# Fitting a minibinder to a TonB C-terminal domain

The binder covers a surface where a helix lies beside the edge of a β-sheet, offering a strip of nonpolar side chains bordered by polar loops. The target is a TonB C-terminal domain-containing protein from Gammaproteobacteria.

Target sequence: MDNYLSRLHRHLSEHFKYPRRAKRRNIEGTPVVEFELDRNGKLISSNLSGSSDERLLDEAALAFIKESEPMPPVPDSMKGDRFSYTIPIRYELK

Starting minibinder, 63 residues: MKFSDLSEDEQVEYLFLAAALYREQAGKSPAVREKYESYSPRQKEKLEVAYRFFKENADDYYF

The binder's first helix runs across target L5, Y85, I87 and P88. Its second helix reaches the sheet, and its tail rests near target H9. All structures and outcomes here are computed rather than measured, with each effect inferred by comparing how predicted interfaces are rated.

## 1. V12F/L15I/V32L/Y61N

V12F/L15I/V32L/Y61N is predicted to bind much more weakly than the parent sequence, meaning the best design so far. The original residues touch target Y4, L5, H9, V32 and Y85. The mutant has no reliable placement, so its contacts cannot identify a culprit.

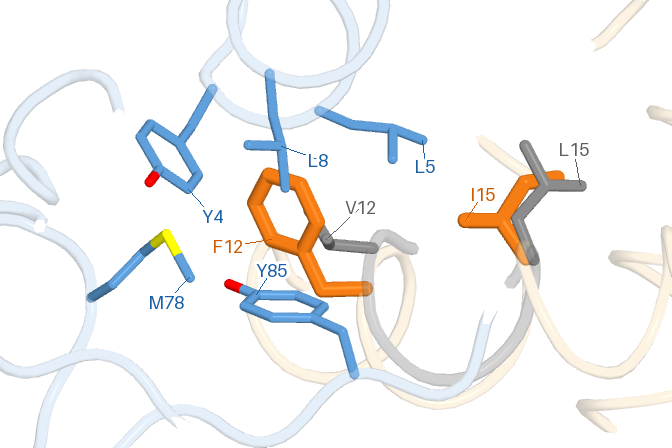
V12F and L15I near target Y4, L5 and Y85, with old side chains gray, new ones orange and target residues blue. Throughout, dashed lines are the polar contacts of just the one model drawn; only those that persist from model to model count as bonds in the text.

## 2. F63L

F63L is predicted to weaken binding. The binder's last residue leaves target H9, I87 and P88 for L12 and S13. Leucine apparently cannot span helix and sheet as the ring does.

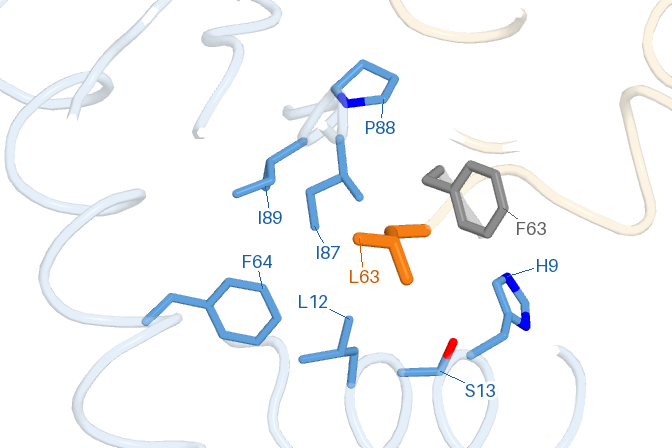
F63L among target H9, L12, S13, I87 and P88.

## 3. V12F

V12F alone is predicted to be very damaging. Valine nestles against target Y4, L5 and Y85, whereas the mutant finds no convincing fit, perhaps because the ring is too bulky. This replacement could account for mutant 1 by itself.

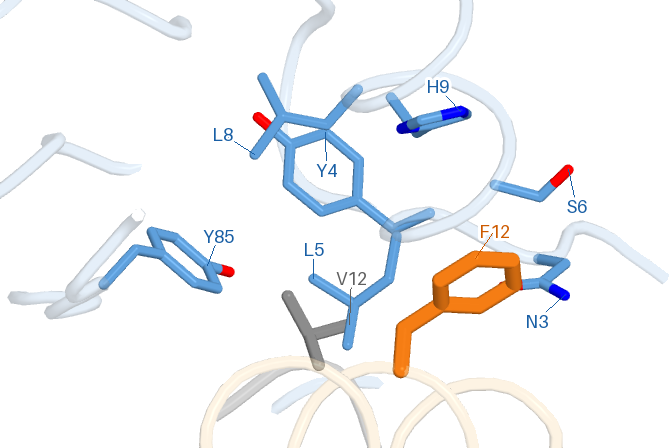
V12F beside target Y4, L5 and Y85.

## 4. F63K

F63K is a far poorer predicted binder, and its position on the target is uncertain. A flexible, charged chain probably substitutes badly for a ring lying against target H9, I87 and P88.

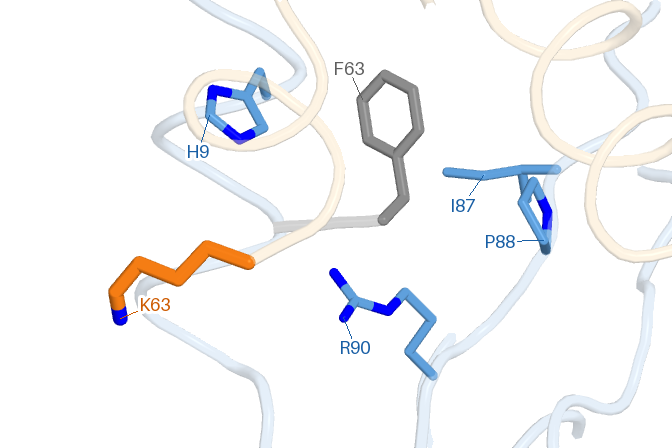
F63K laid onto the parent's pose, near target H9, I87 and P88.

## 5. F3Y/D9Q/F16L/L17F

F3Y/D9Q/F16L/L17F is predicted to bind more tightly and becomes the parent sequence. As the binder shifts, its Q9 reaches target F83 and hydrogen-bonds to Y85 and the S84 backbone. Binder L16 keeps target L5, Y85 and I87 but releases L8. Binder F17 touches target T86 and P88, while binder Y3 only grazes target L5. No single replacement can take the credit here.

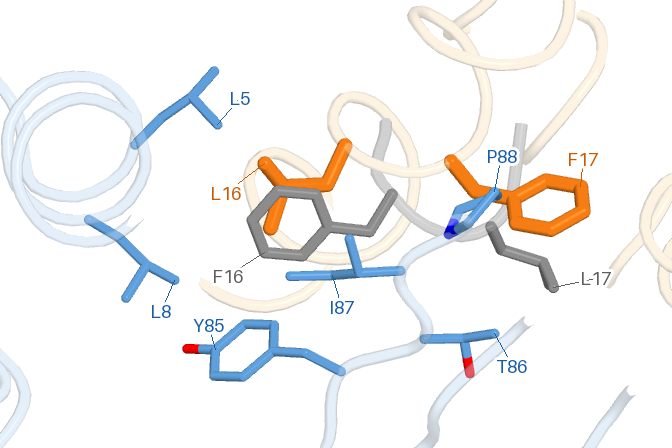
F16L and L17F against target L5, Y85, T86, I87 and P88.

## 6. R23H/E24Q/A31F/K35E

R23H/E24Q/A31F/K35E is predicted to weaken binding greatly. Salt bridges from binder E24 to target R90 and from binder K35 to target E34 disappear, and the new E35 faces a like charge. Electrostatics may be responsible, although the binder also moves.

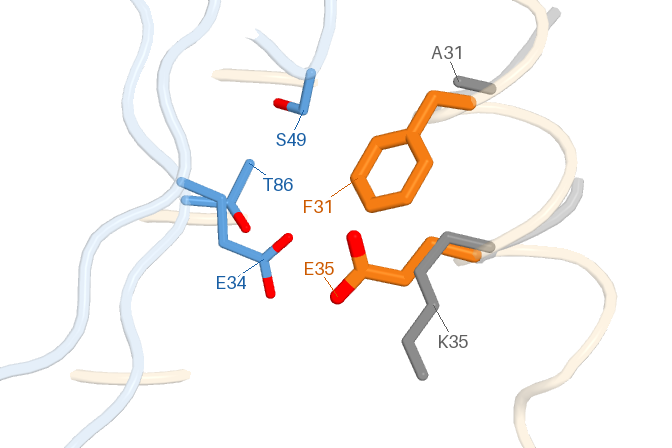
K35E and A31F near target E34, S49 and T86, with the old binder laid onto the new pose.

## 7. S29N/K35Y/Y39S/F63Q

With S29N/K35Y/Y39S/F63Q, predicted binding is much weaker and no dependable complex emerges. Binder S29 and Y39 hardly meet the target, so likelier causes are losing the lysine paired with target E34 and the ring against target L5 and H9.

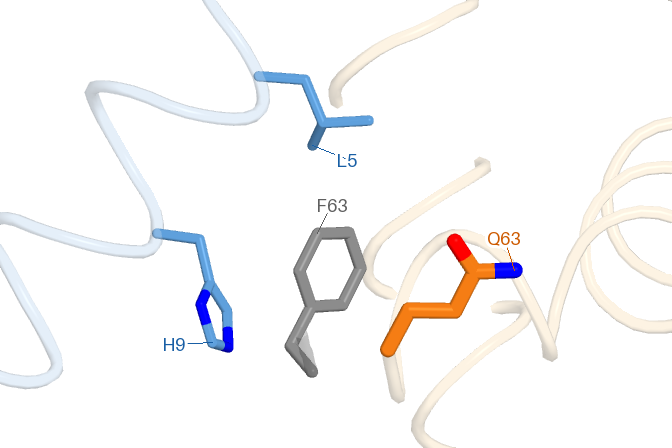
F63Q laid onto the parent's pose, beside target L5 and H9.

## 8. L16V

L16V is predicted to be severely damaging. Leucine reaches target L5, Y85 and I87, but the mutant cannot be placed reliably. Valine is shorter and less comfortable in a helix, and either could matter.

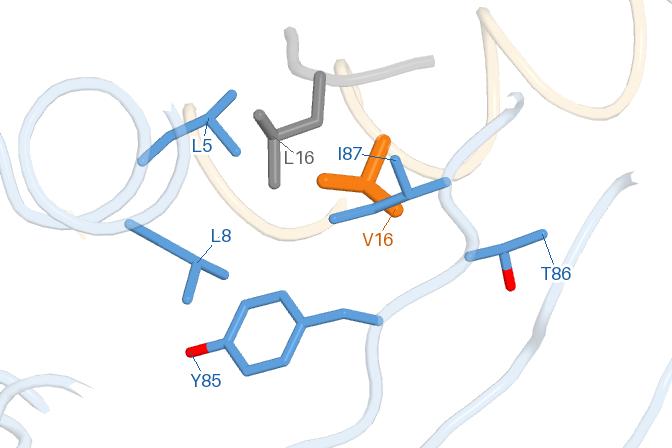
L16V facing target L5, Y85 and I87.

## 9. E13Q/L16F/F17M/K35A

E13Q/L16F/F17M/K35A makes a much poorer predicted binder. Binder positions 13 and 16 loosen or lose their hold on target Y85, methionine leaves target T86, and alanine cannot pair with target E34. New contacts with the target helix seemingly fail to offset these losses along the sheet.

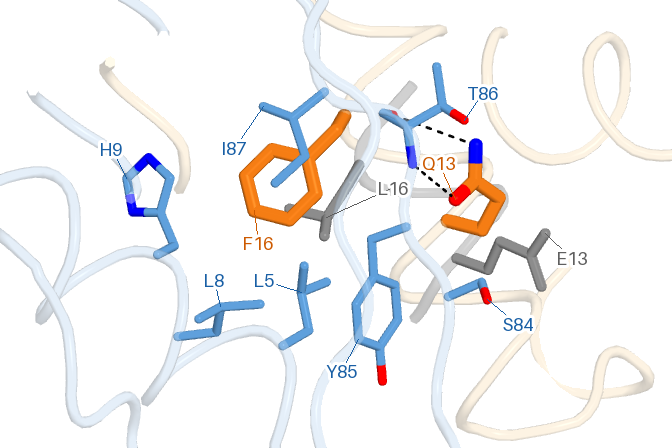
L16F and E13Q near target L5, L8, H9, Y85 and I87.

## 10. F17L

F17L is predicted to be tolerated, with binding about unchanged, and the parent sequence keeps F17. Leucine still touches target T86, and binder A19 takes over the contact with target P88 as the pose shifts. An aromatic ring seems optional here.

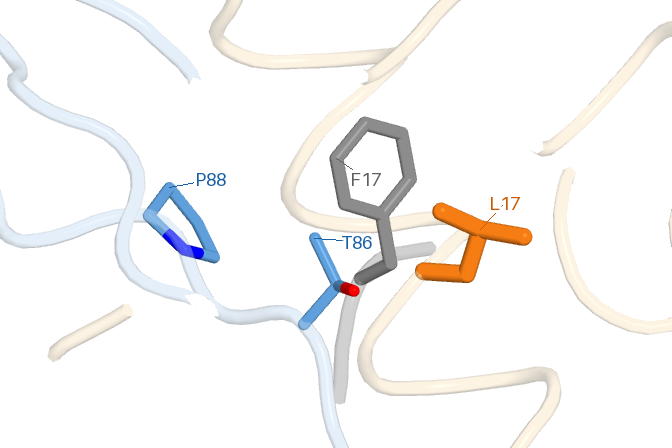
F17L beside target T86 and P88.

## 11. A20P/K35G/Y61V/F63Q

A20P/K35G/Y61V/F63Q is predicted to bind far more weakly, with no clear docking position. Proline replaces an alanine against target P88, and glycine removes the partner of target E34. Both could destabilize their helices, and the tail also loses aromatic side chains.

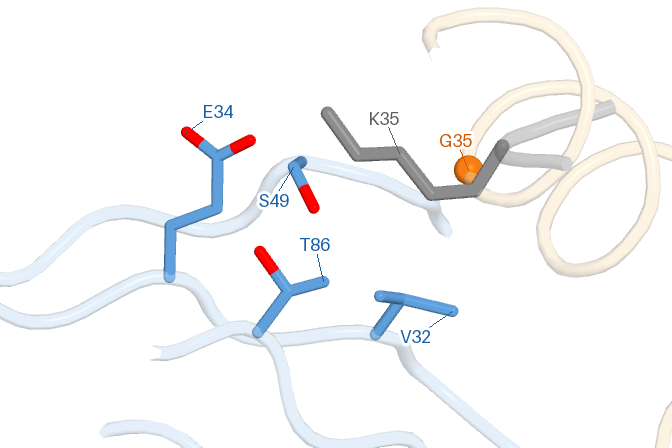
K35G laid onto the parent's pose, near target V32, E34 and T86.

## 12. R23D

R23D is predicted to be advantageous and is carried forward. Arginine merely brushes target R90, whereas aspartate sits against target T30 and hydrogen-bonds to it. The binder shifts, and its Q25 bonds to the same threonine's backbone. Removing a positive charge near target R90 may also help.

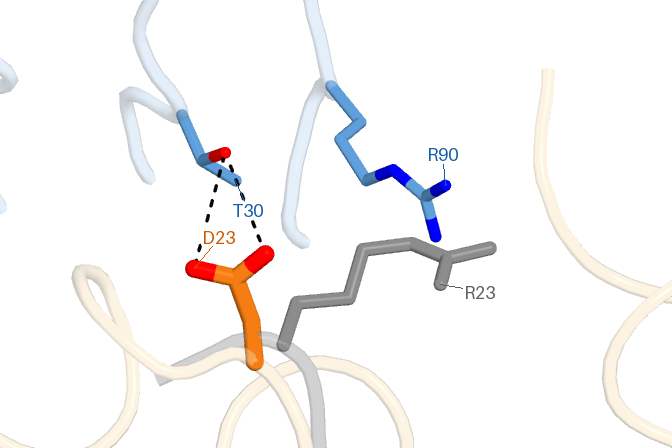
R23D near target T30 and R90, with the old binder laid onto the new pose.

## 13. L16F

L16F, which restores the starting residue, is predicted to weaken binding. The ring keeps leucine's partners and adds target L8, but binder E8 and Q25 lose hydrogen bonds to the target backbone. Extra bulk in the middle may unsettle both ends of the helix.

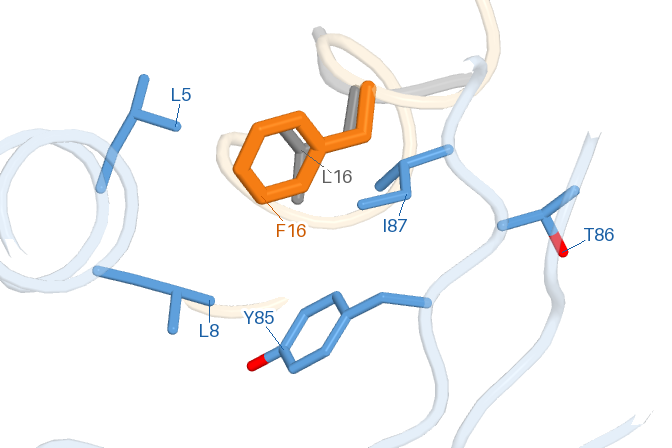
L16F among target L5, L8, Y85 and I87.

## 14. V12Y

V12Y is a far poorer predicted binder. Tyrosine gains contacts around target N3, Y4 and M78, including backbone hydrogen bonds, but loses target Y85. Together with V12F, this suggests the site suits a compact side chain.

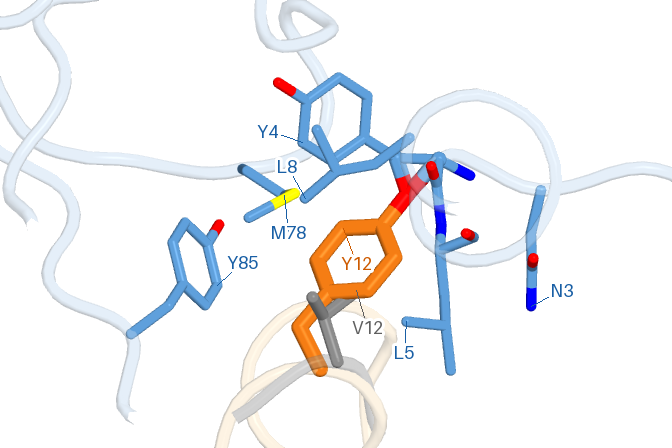
V12Y amid target N3, Y4, L5, M78 and Y85.

## 15. F17T

F17T is predicted to weaken binding sharply, leaving no trustworthy pose. Phenylalanine and leucine both cover target T86, so threonine may be too small, too polar or too unfavorable for the helix.

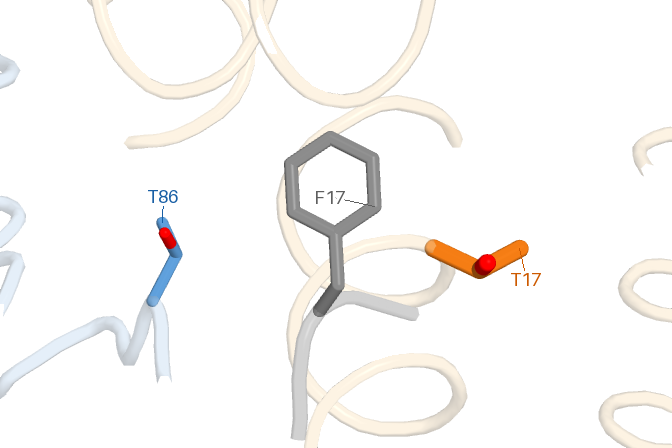
F17T laid onto the parent's pose, next to target T86.

## 16. L16Q

For L16Q, the prediction is much weaker binding and no settled placement. A polar amide between target L5, Y85 and I87 would probably shed water without finding good hydrogen-bond partners.

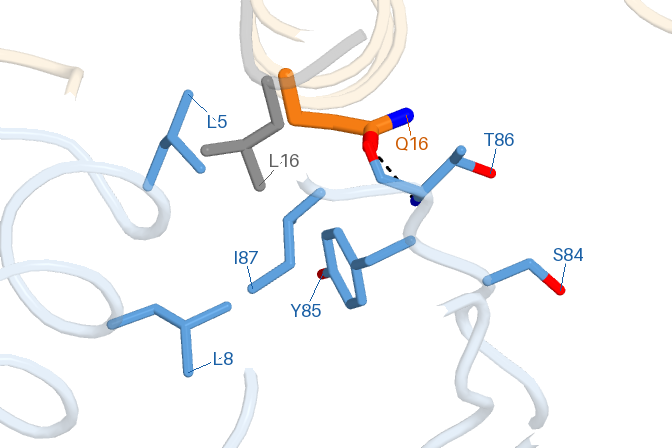
L16Q facing target L5, Y85 and I87.

## 17. L15F

L15F is predicted to strengthen binding and joins the parent sequence. Both side chains lie against target L5. Elsewhere, binder D23 gains a salt bridge to target R90, and binder Y61 engages target H9. The larger ring may help seat the whole binder, though its own contact does not explain the gain.

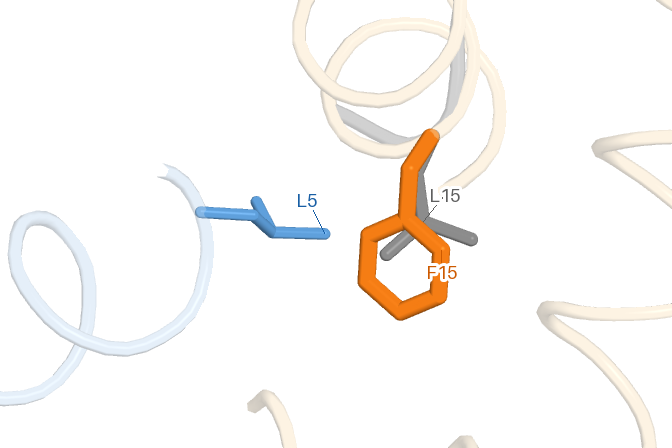
L15F against target L5.

## 18. E8V/Q9W/D23N/A26Y

E8V/Q9W/D23N/A26Y is predicted to be highly damaging, and the complex becomes uncertain. Valine cannot reproduce glutamate's hydrogen bonds to target Y4 and S77, and asparagine lacks the charge to pair with target R90. The new rings might also crowd target M78 and T30, but these effects cannot be separated.

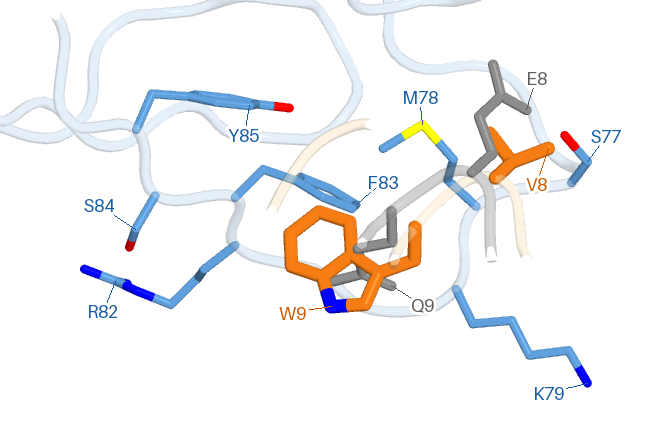
Q9W and E8V near target S77, M78 and F83.

## 19. K35R

K35R is predicted to bind more weakly. Arginine forms a salt bridge with target E34 but gives up lysine's contact with target T86, and binder D23 loses its hydrogen bond to target T30. Keeping the charge is apparently not enough.

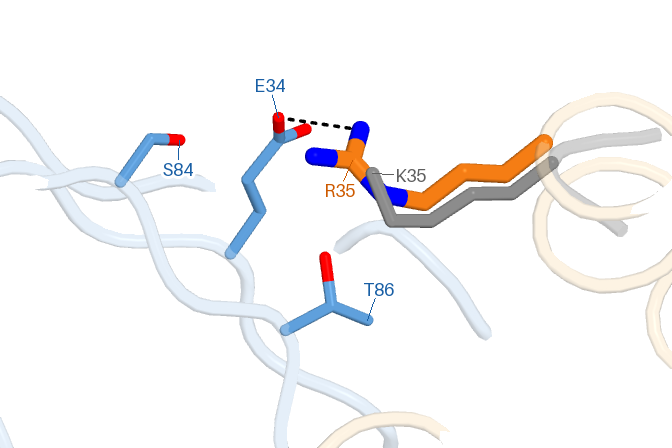
K35R near target E34, S84 and T86.

## What this target wants from a binder

The best design is mutant 17, which carries F3Y/D9Q/L15F/F16L/L17F/R23D and is predicted to bind much more tightly than the start, with a confidently modelled interface.

Final sequence: MKYSDLSEQEQVEYFLFAAALYDEQAGKSPAVREKYESYSPRQKEKLEVAYRFFKENADDYYF

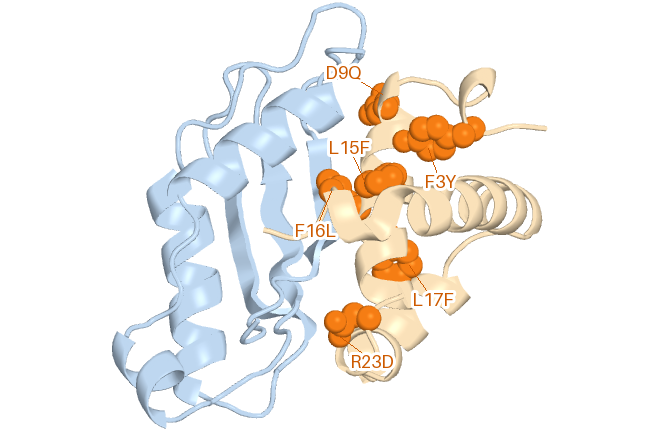
The final complex, with the target pale blue, the binder pale orange and side chains that differ from the start as orange spheres.

The predictions favor a first helix with closely sized nonpolar side chains facing target L5 and the strand from Y85 to P88. Binder position 12 prefers compact valine to an aromatic ring, while 15 benefits from phenylalanine. Position 16 does best with leucine, ahead of larger, shorter or polar alternatives. Position 17 accepts phenylalanine or leucine, but not threonine.

Around that core, they favor aspartate at binder position 23, near target T30 and R90, and lysine at 35, against target T86. Phenylalanine suits binder position 63, beside target H9. Binder E8 and Q9 hold the edge near target M78, although neither is tested alone.

The changes to avoid are extra bulk at binder positions 12 and 16, polar side chains in the core, and loss of the terminal ring. A new hydrogen bond or salt bridge does not guarantee tighter predicted binding, since it can come at the cost of contacts elsewhere.